The site on this bacterial GIY-YIG domain-containing protein poses a mixed chemical problem. Hydrophobic side chains from helices and strands lie beside exposed backbone and charges of both signs, so a binder has to cover the greasy surface without leaving polar groups buried and unpaired. The binder here is an antibody Fv.

Target sequence: MDKHYVYILKCKDNSLYTGWTTDIEKRLKAHNSGKGAKYTKSRKPVELVYKEEFDNKSDALRREAAIKSLTRKQKLALINKH

Starting design: VH: QVQLQQSGPRLVRPSQTLSLTCAISGDSISRVVNSWSWIRQSPSRGLEWLGRTYLQYRWLNDYAVSVKSRITVNPDTSRNQFTLQLNSVTPEDTALYYCARFDPIHDYFDIWGQGTLVTVSS VL: QSALTQPASVSGSPGQSITISCTGTSSEIGDNNIISWYQQHPDKAPKVLLYLVSKRPSGVSSRFSGSKSGNTASLTISGLQAEDQADYHCSSRVSFGYVVFGGGTKLTVL

The two are predicted to dock like this:
Amino acid sequence: MDKHYVYILKCKDNSLYTGWTTDIEKRLKAHNSGKGAKYTKSRKPVELVYKEEFDNKSDALRREAAIKSLTRKQKLALINKH
Amino acid sequence: QVQLQQSGPRLVRPSQTLSLTCAISGDSISRVVNSWSWIRQSPSRGLEWLGRTYLQYRWLNDYAVSVKSRITVNPDTSRNQFTLQLNSVTPEDTALYYCARFDPIHDYFDIWGQGTLVTVSS
Amino acid sequence: QSALTQPASVSGSPGQSITISCTGTSSEIGDNNIISWYQQHPDKAPKVLLYLVSKRPSGVSSRFSGSKSGNTASLTISGLQAEDQADYHCSSRVSFGYVVFGGGTKLTVL
């Protein structure tokens, strides 16, 4: 059973980026080499500050969308509790 | 409240290994949001960050260039603590050593240990 | 790594304002807003006063303020009080978790 992760990165400019992946290591390396996402390309280096594991893609994508809709304050509260 | 409690020998002979331990209470070493650092202080160099351990997809380390060849910082998740090993010490490694938690949300060291004065002398 | 440059000492009388400077390179200070200040009383660990150049953590008096111009960051203490007598350290985060500190400034309250 492949694992699916929803994650939050802290970028160089203190902004937060939410994503999902099946491979955290590969995805972090992609972000830090400038090949991850348009948003993080100009804001590297990035560091993982949150991850959440799911057994299926549908739950992960639903959760990713929910987290992307949060305010910065709400994201920070989520990160601090986890 | 979160506290960091340091322990370890205060006198180390030249060429030996300096070893210190930092025990964490009120927080878990395994929380991905935090990283765990060693910082030392001397009259000649002031405060000097030495290195850290932190959990990403696995436990990772970053070390200051000045000590990278001699330093190891290790987590001990079962005891909720982390350690410093600094090999091949000289009298220039005499300093007050602190462990500290780095808060990556606010980008500062928010919790510090009490400090351990380590003297490197024959 | 090179230390950030701070004056070795500054002094002031109660009620006055004083400013402590912290100078580095463009990558350390000029183009970098991840700059913090720490207060350290004798025999105590440092305690953060300011972060992100000028932001105060909860519980830090508004008498402490920060600014940056060019490659120099500044800590200003207004309404100087006896308890402000301490060492003050600036820092810059050069990369994630990697921090360069200044040499420290001893503040004497006369």
């Amino acid at each position: 059973m492949d694992k699916h992760y929803v994650y939050i990165l802290k970028c160089k400019d203190n902004s937060l980026y939410t994503g999902w992946t099946t491979d955290i290591e590969k995805r972090l390396k992609a972000h830090n080499s400038g090949k991850g996402a348009k948003y993080t390309k100009s804001r590297k280096p990035v560091e993982l500050v949150y991850k959440e594991e799911f057994d299926n893609k549908s739950d992960a994508l639903r959760r990713e969308a929910a987290i992307k809709s949060l305010t910065r304050k709400q994201k920070l509260a989520l990160i601090n509790k986890h | 409240q979160v506290q960091l409690q340091q322990s370890g020998p205060r006198l180390v002979r030249p060429s030996q290994t300096l070893s210190l331990t930092c025990a964490i209470s009120g927080d878990s070493i395994s929380r991905v949001v935090n990283s765990w650092s060693w910082i030392r202080q001397s009259p000649s160099r002031g405060l000097e960050w030495l290195g850290r351990t932190y959990l990403q997809y696995r436990w990772l380390n970053d070390y200051a260039v000045s000590v990278k060849s001699r330093i190891t910082v290790n987590p001990d998740t079962s005891r909720n603590q982390f350690t410093l090993q600094l090999n091949s010490v000289t009298p220039e490694d005499t300093a007050l050593y602190y462990c500290a938690r780095f808060d990556p949300i606010h980008d500062y060291f928010d919790i510090w240990g009490q400090g351990t004065l380590v003297t490197v002398s024959s | 790594q090179s230390a950030l440059t701070q004056p070795a000492s500054v002094s002031g009388s109660p009620g006055q304002s004083i400013t402590i400077s912290c100078t580095g390179t463009s990558s350390e200070i000029g183009d970098n807003n991840i700059i913090s200040w720490y207060q350290q009383h004798p025999d105590k660990a440092p305690k953060v006063l300011l972060y992100l150049v000028s932001k105060r953590p909860s519980g830090v008096s508004s008498r402490f303020s920060g600014s940056k111009s060019g490659n120099t960051a500044s800590l200003t203490i207004s309404g100087l009080q006896a308890e402000d007598q301490a060492d003050y350290h600036c820092s810059s985060r050069v990369s994630f978790g990697y921090v360069v500190f200044g040499g420290g400034t001893k503040l004497t309250v006369l």

Numbering runs sequentially along each chain and follows no antibody scheme. Every structure and every change in binding comes from a computational model, and none is measured. Each variant is made from the parent, the best design so far, and compared with it.

## Variant 1: heavy-chain 57 and 107

Heavy-chain tyrosine 57 goes to arginine, and heavy-chain aspartate 107 to glutamate. Tyr57 rests on the target's helical Ile24, Glu25 and Leu28, while Asp107 forms a salt bridge with target Lys10. In this variant, predicted recognition of the target is far poorer than in the parent. No reliable binding pose emerges. Losing the ring and lengthening the acid could each be responsible.

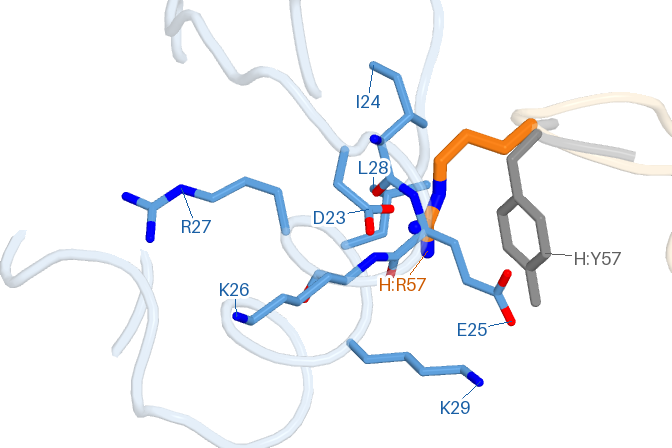
Heavy-chain tyrosine 57 to arginine, laid onto the parent's pose near target Ile24, Glu25 and Leu28, with the old side chain gray, the new one orange and target residues blue. Here and below, any dashes link polar atoms that lie close in one sampled model; the discussion ignores those that don't recur across predictions.

## Variant 2: heavy-chain 31 and 104

The heavy-chain replacements are arginine 31 to glutamine and proline 104 to leucine. Arg31 hydrogen-bonds to the backbone of target Asn80, and the backbone of Pro104 to target Lys10. The takeaway for this pair is that modelled binding deteriorates sharply. The Fv cannot be placed with confidence, and the effects of the two replacements cannot be separated.

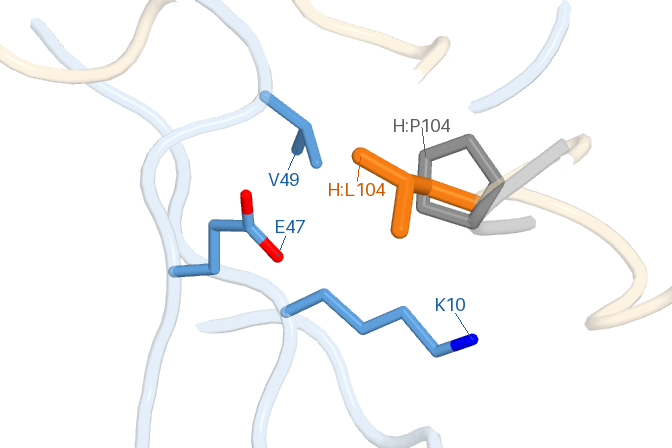
Heavy-chain proline 104 to leucine, laid onto the parent's pose near target Lys10, Glu47 and Val49.

## Variant 3: light-chain 93

Light-chain arginine 93, which sits near the like charge of target Lys10, goes to aspartate. With this replacement, the target is expected to find the Fv a much looser partner. The pose becomes uncertain. An acid beside a lysine looks attractive, so the result suggests that this one charge pair does not capture the arginine's role.

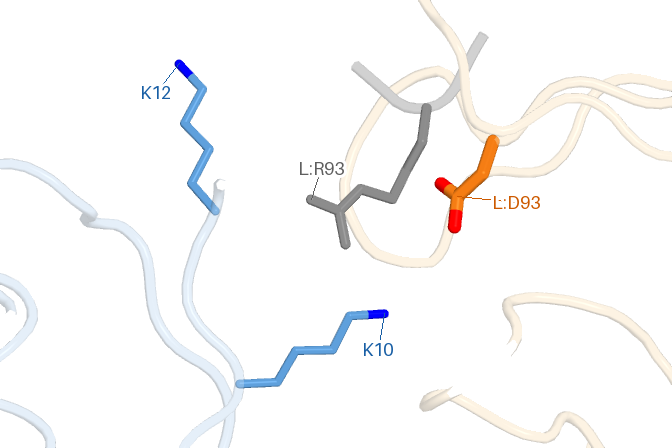
Light-chain arginine 93 to aspartate, with target Lys10 and Lys12.

## Variant 4: heavy-chain 56

Heavy-chain glutamine 56 goes to arginine. The glutamine lies against target Leu48 and hydrogen-bonds to its backbone. Computed binding strength seems far lower than for the parent. The model settles on no clear arrangement. A longer, charged side chain probably cannot reproduce the amide's fit against the strand.

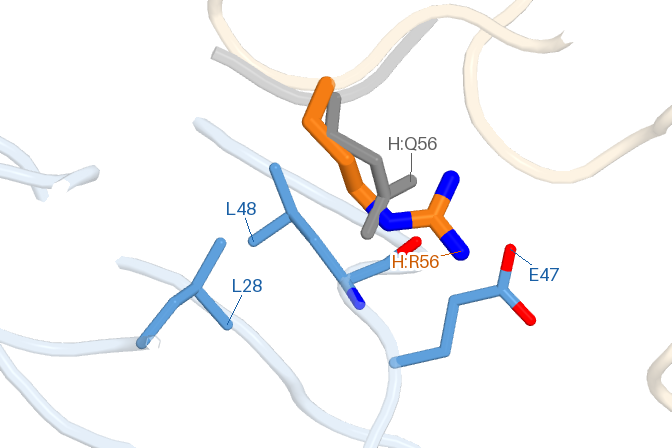
Heavy-chain glutamine 56 to arginine, laid onto the parent's pose near target Leu28, Glu47 and Leu48.

## Variant 5: heavy-chain 57

Heavy-chain tyrosine 57, whose ring covers target Ile24, Glu25 and Leu28, goes to lysine. Of the two designs, the better predicted binder is the parent, by a wide margin. The variant has no dependable pose. Lysine could in principle pair with target Glu25, but that seems a poor exchange for a broad aromatic surface.

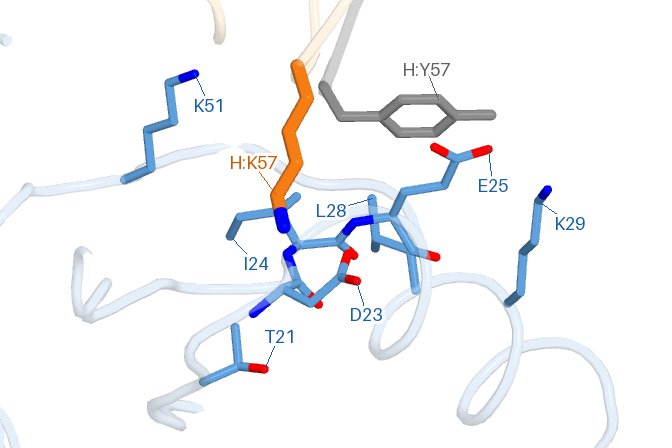
Heavy-chain tyrosine 57 to lysine, laid onto the parent's pose near target Ile24, Glu25, Leu28 and Lys29.

## Variant 6: heavy-chain 104

Heavy-chain proline 104, whose backbone hydrogen-bonds to target Lys10, goes to asparagine. In this variant, predicted recognition of the target is improved over the parent, and Asn104 is carried forward. The same backbone bond remains, so this residue's contacts do not explain the gain. Removing the proline ring may let the loop settle more comfortably, although leucine, tried only alongside another replacement, showed no such benefit.

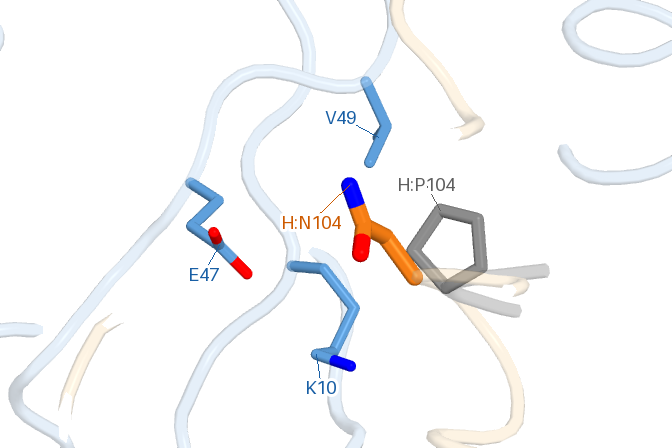
Heavy-chain proline 104 to asparagine, with target Lys10, Glu47 and Val49.

## Variant 7: light-chain 93

Light-chain arginine 93 goes to glutamate. In the current parent, the arginine remains near target Lys10 and also forms a salt bridge with target Glu47. The takeaway is that predicted binding deteriorates severely. As with aspartate, no trustworthy pose results. Either acid plausibly repels target Glu47, outweighing any attraction to the lysine.

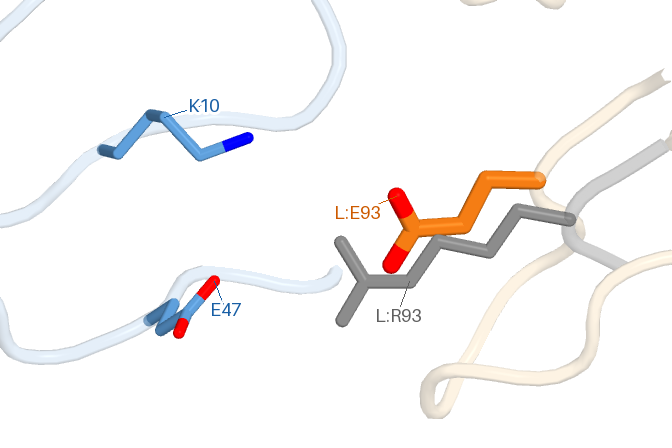
Light-chain arginine 93 to glutamate, with target Lys10 and Glu47.

## Variant 8: heavy-chain 52 and 57

The heavy-chain replacements are arginine 52 to lysine and tyrosine 57 to isoleucine. Arg52 makes a salt bridge with target Glu47, and Tyr57 leans on target Ile24, Glu25 and Leu28. With both engineered in, the target is predicted to find the Fv a far looser partner. Its placement is unresolved. Keeping the charge at one position and hydrophobicity at the other appears insufficient, though either replacement could account for the loss.

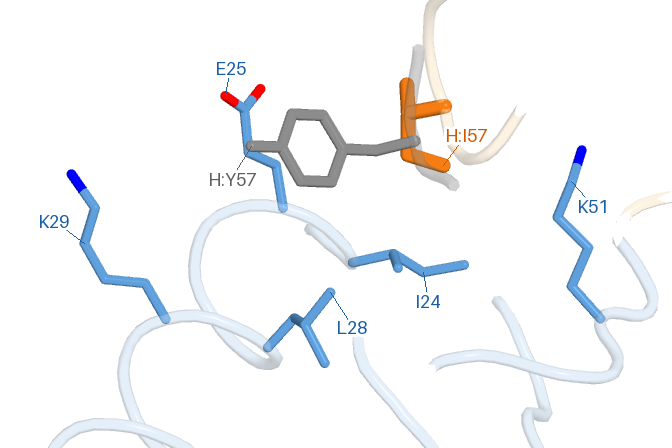
Heavy-chain tyrosine 57 to isoleucine, with target Ile24, Glu25 and Leu28.

## Variant 9: heavy-chain 103 and light-chain 97

Heavy-chain aspartate 103 goes to asparagine, and light-chain glycine 97 to aspartate. Neither original residue touches the target consistently. Modelled binding strength seems higher than for the parent, and both replacements are kept. The new residues make no lasting contact either, but their neighbours gain some: heavy-chain Asn104 meets target Glu47, while heavy-chain Ile105 and light-chain Phe96 rest on target Lys10. The effect may be indirect, through loop shape, and cannot be assigned to either replacement alone.

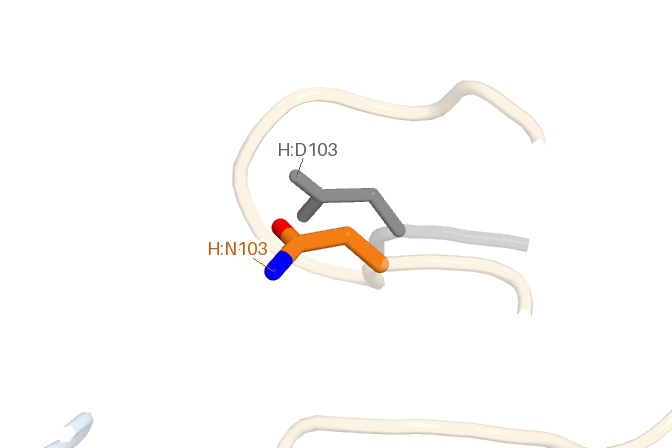
Heavy-chain aspartate 103 to asparagine, with no target residue close enough to draw.

## Variant 10: heavy-chain 105

Heavy-chain isoleucine 105, nestled against target Lys10, Val49 and Leu76, goes to leucine. Of the two designs, the parent is the better binder in the model. Leucine keeps target Leu76 and reaches Ile79 but leaves Lys10 and Val49, while heavy-chain Val32 picks up target Tyr50. Isoleucine's branch near the backbone probably suits it better to spanning the strands and the helix.

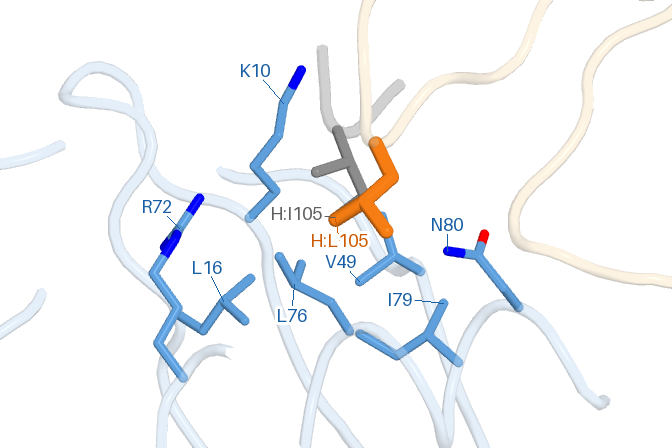
Heavy-chain isoleucine 105 to leucine, with target Lys10, Val49, Leu76 and Ile79.

## Variant 11: heavy-chain 57

Heavy-chain tyrosine 57, still lying on target Ile24, Glu25 and Leu28, goes to leucine. In this variant, computed recognition is much poorer than in the parent. No convincing complex forms in the model. Since lysine and leucine each fail alone, the helix seems to favor tyrosine's size and flat ring over simple charge or greasiness.

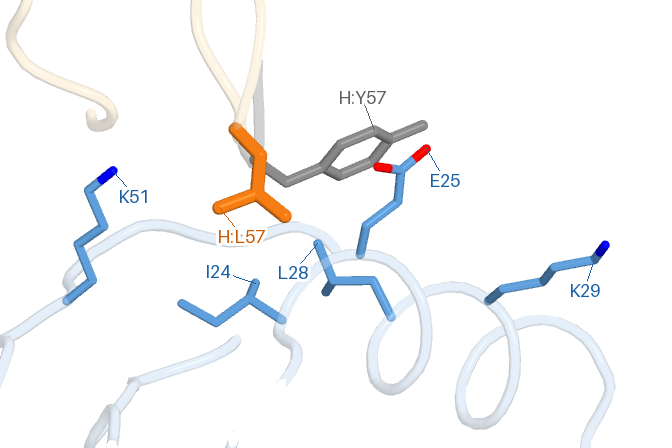
Heavy-chain tyrosine 57 to leucine, with target Ile24, Glu25 and Leu28.

## Variant 12: heavy-chain 32 and light-chain 96

Heavy-chain valine 32 goes to methionine, and light-chain phenylalanine 96 to glutamine. The valine touches target Leu48 and Val49, and the phenylalanine spreads over target Lys10, Cys11, Lys12, Pro45, Val46 and Glu47. The takeaway here is that predicted binding deteriorates.

Methionine adds target Tyr50 and Lys51. Glutamine keeps target Pro45 and Glu47 and hydrogen-bonds to the Val46 backbone, but gives up Lys10 through Lys12. Heavy-chain Arg31 also loses a bond to the backbone of target Ile79, and heavy-chain Asn104 leaves target Glu47. The missing ring may outweigh methionine's added reach, but neither replacement is tested alone.

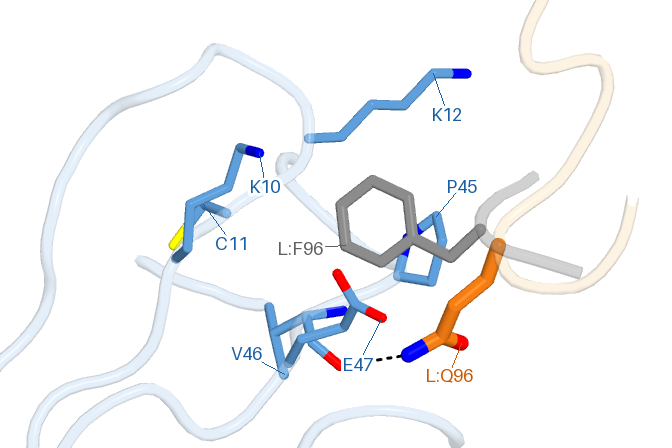
Light-chain phenylalanine 96 to glutamine, with target Lys10 through Lys12 and Pro45 through Glu47.

## Variant 13: light-chain 52

Light-chain leucine 52, which only grazes target Asn14, goes to glutamate. If this replacement is built in, the target is expected to find the Fv a much looser partner. The glutamate hydrogen-bonds to target Asn14, but heavy-chain Arg52 loses its salt bridge to target Glu47, and light-chain Phe96 slips off target Lys10 and Lys12. A new bond at the rim apparently comes at the cost of more valuable central contacts.

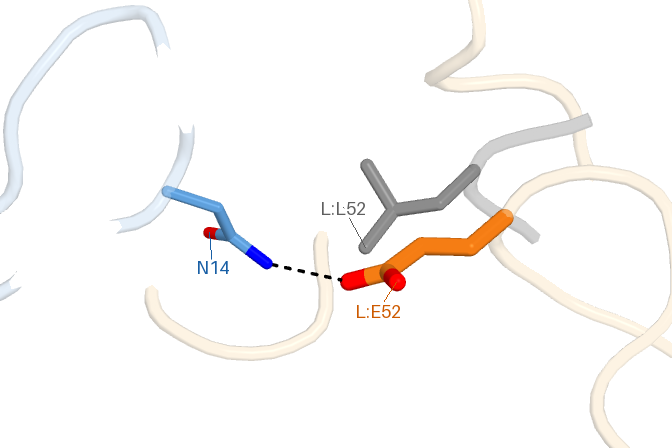
Light-chain leucine 52 to glutamate, with target Asn14.

## Variant 14: heavy-chain 52

Heavy-chain arginine 52, salt-bridged to target Glu47, goes to methionine. Predicted binding strength seems far lower than for the parent. Methionine finds no stable contact, and the Fv adopts a different pose. The charge pair probably helps orient the binder. Lysine's poor showing in variant 8 leaves open whether charge alone would suffice, since heavy-chain Tyr57 changed there too.

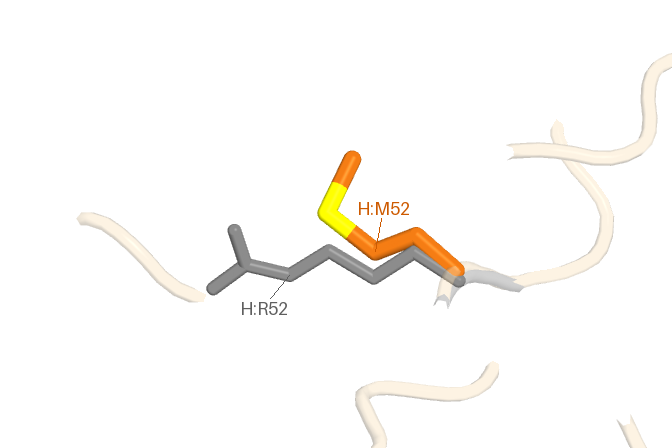
Heavy-chain arginine 52 to methionine, with the parent laid onto the new pose and no target residue close enough to draw.

## Variant 15: heavy-chain 32

Heavy-chain valine 32, in contact with target Leu48 and Val49, goes to tyrosine. Of the two designs, the better predicted binder is the variant, which becomes the parent. Tyrosine keeps those contacts, extends over target Tyr50 and Lys51, and hydrogen-bonds to that lysine. Heavy-chain Arg31 loses its bond to the target Ile79 backbone, while heavy-chain Asp107 no longer sits near the like charge of target Glu47. Wider coverage of the strand with a polar tip likely explains the gain. Methionine had similar reach but lacked the hydrogen bond.

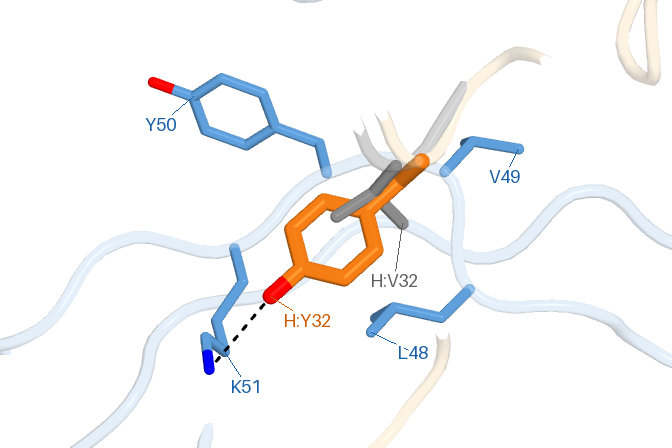
Heavy-chain valine 32 to tyrosine, with target Leu48, Val49, Tyr50 and Lys51.

## Variant 16: light-chain 93

Light-chain arginine 93, paired with target Glu47 and close to target Lys10, goes to alanine. In this variant, modelled recognition is far poorer than in the parent. Alanine makes no persistent contact. Light-chain Ser95 gains a hydrogen bond to target Glu47, but heavy-chain Arg52 loses its bridge there. Heavy-chain Tyr57 leaves target Ile24, and the heavy-chain Ile105 backbone releases target Asn14. Because a neutral residue fails as the acids do, the arginine itself seems to support the surrounding interface.

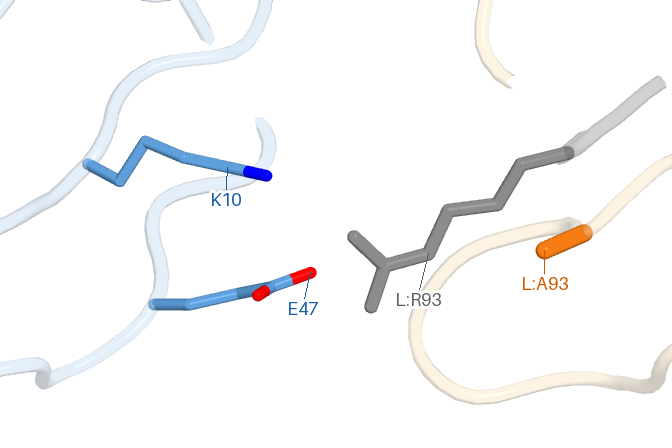
Light-chain arginine 93 to alanine, with target Lys10 and Glu47.

## Variant 17: heavy-chain 56

Heavy-chain glutamine 56, which touches target Leu48 and bonds to its backbone, goes to isoleucine. The takeaway is that computed binding deteriorates steeply. The model offers no secure pose. Isoleucine's side chain cannot hydrogen-bond, and together with the arginine result this suggests a need for a polar group of the right reach.

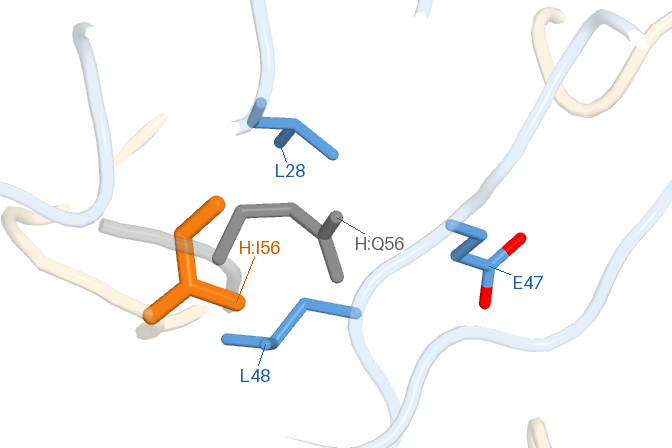
Heavy-chain glutamine 56 to isoleucine, with target Leu28, Glu47 and Leu48.

## What this target wants

The best design overall is variant 15, which carries heavy-chain Tyr32, Asn103 and Asn104 and light-chain Asp97. It is predicted to bind far better than the starting design, and its interface is modelled with confidence.

Final design: VH: QVQLQQSGPRLVRPSQTLSLTCAISGDSISRYVNSWSWIRQSPSRGLEWLGRTYLQYRWLNDYAVSVKSRITVNPDTSRNQFTLQLNSVTPEDTALYYCARFNNIHDYFDIWGQGTLVTVSS VL: QSALTQPASVSGSPGQSITISCTGTSSEIGDNNIISWYQQHPDKAPKVLLYLVSKRPSGVSSRFSGSKSGNTASLTISGLQAEDQADYHCSSRVSFDYVVFGGGTKLTVL

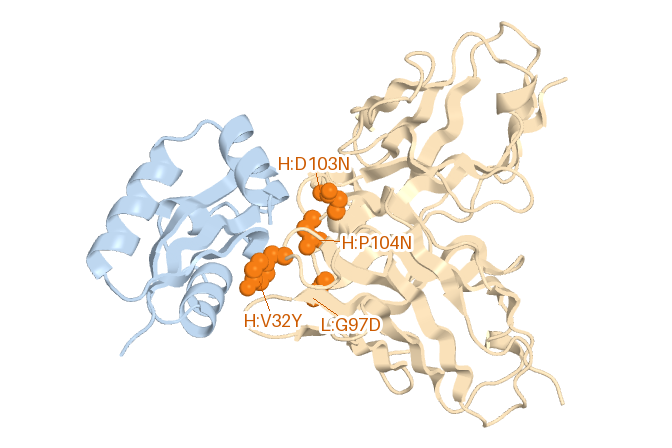
The whole final complex, with the target pale blue, the binder pale orange and side chains that differ from the start as orange spheres.

The predictions favor arginines at heavy-chain 52 and light-chain 93, both paired with target Glu47, while heavy-chain Asp107 meets target Lys10. Around these charges they favor aromatic side chains: heavy-chain Tyr57 on the helix bearing target Ile24 and Leu28, heavy-chain Tyr32 along target Leu48 through Lys51 and, less certainly, light-chain Phe96 across target Lys10 and Val46. Heavy-chain 56 does best as a glutamine bonded to the target Leu48 backbone, and heavy-chain 105 as an isoleucine between strands and helix. Asparagine is preferred to proline at heavy-chain 104, while heavy-chain Asn103 and light-chain Asp97 are supported only as a pair.

The predictions disfavor removing either arginine, even to relieve an apparent repulsion, and exchanging heavy-chain Tyr57 for a basic or aliphatic side chain. They also disfavor gaining a peripheral hydrogen bond at the expense of the contacts around target Glu47 and Lys10.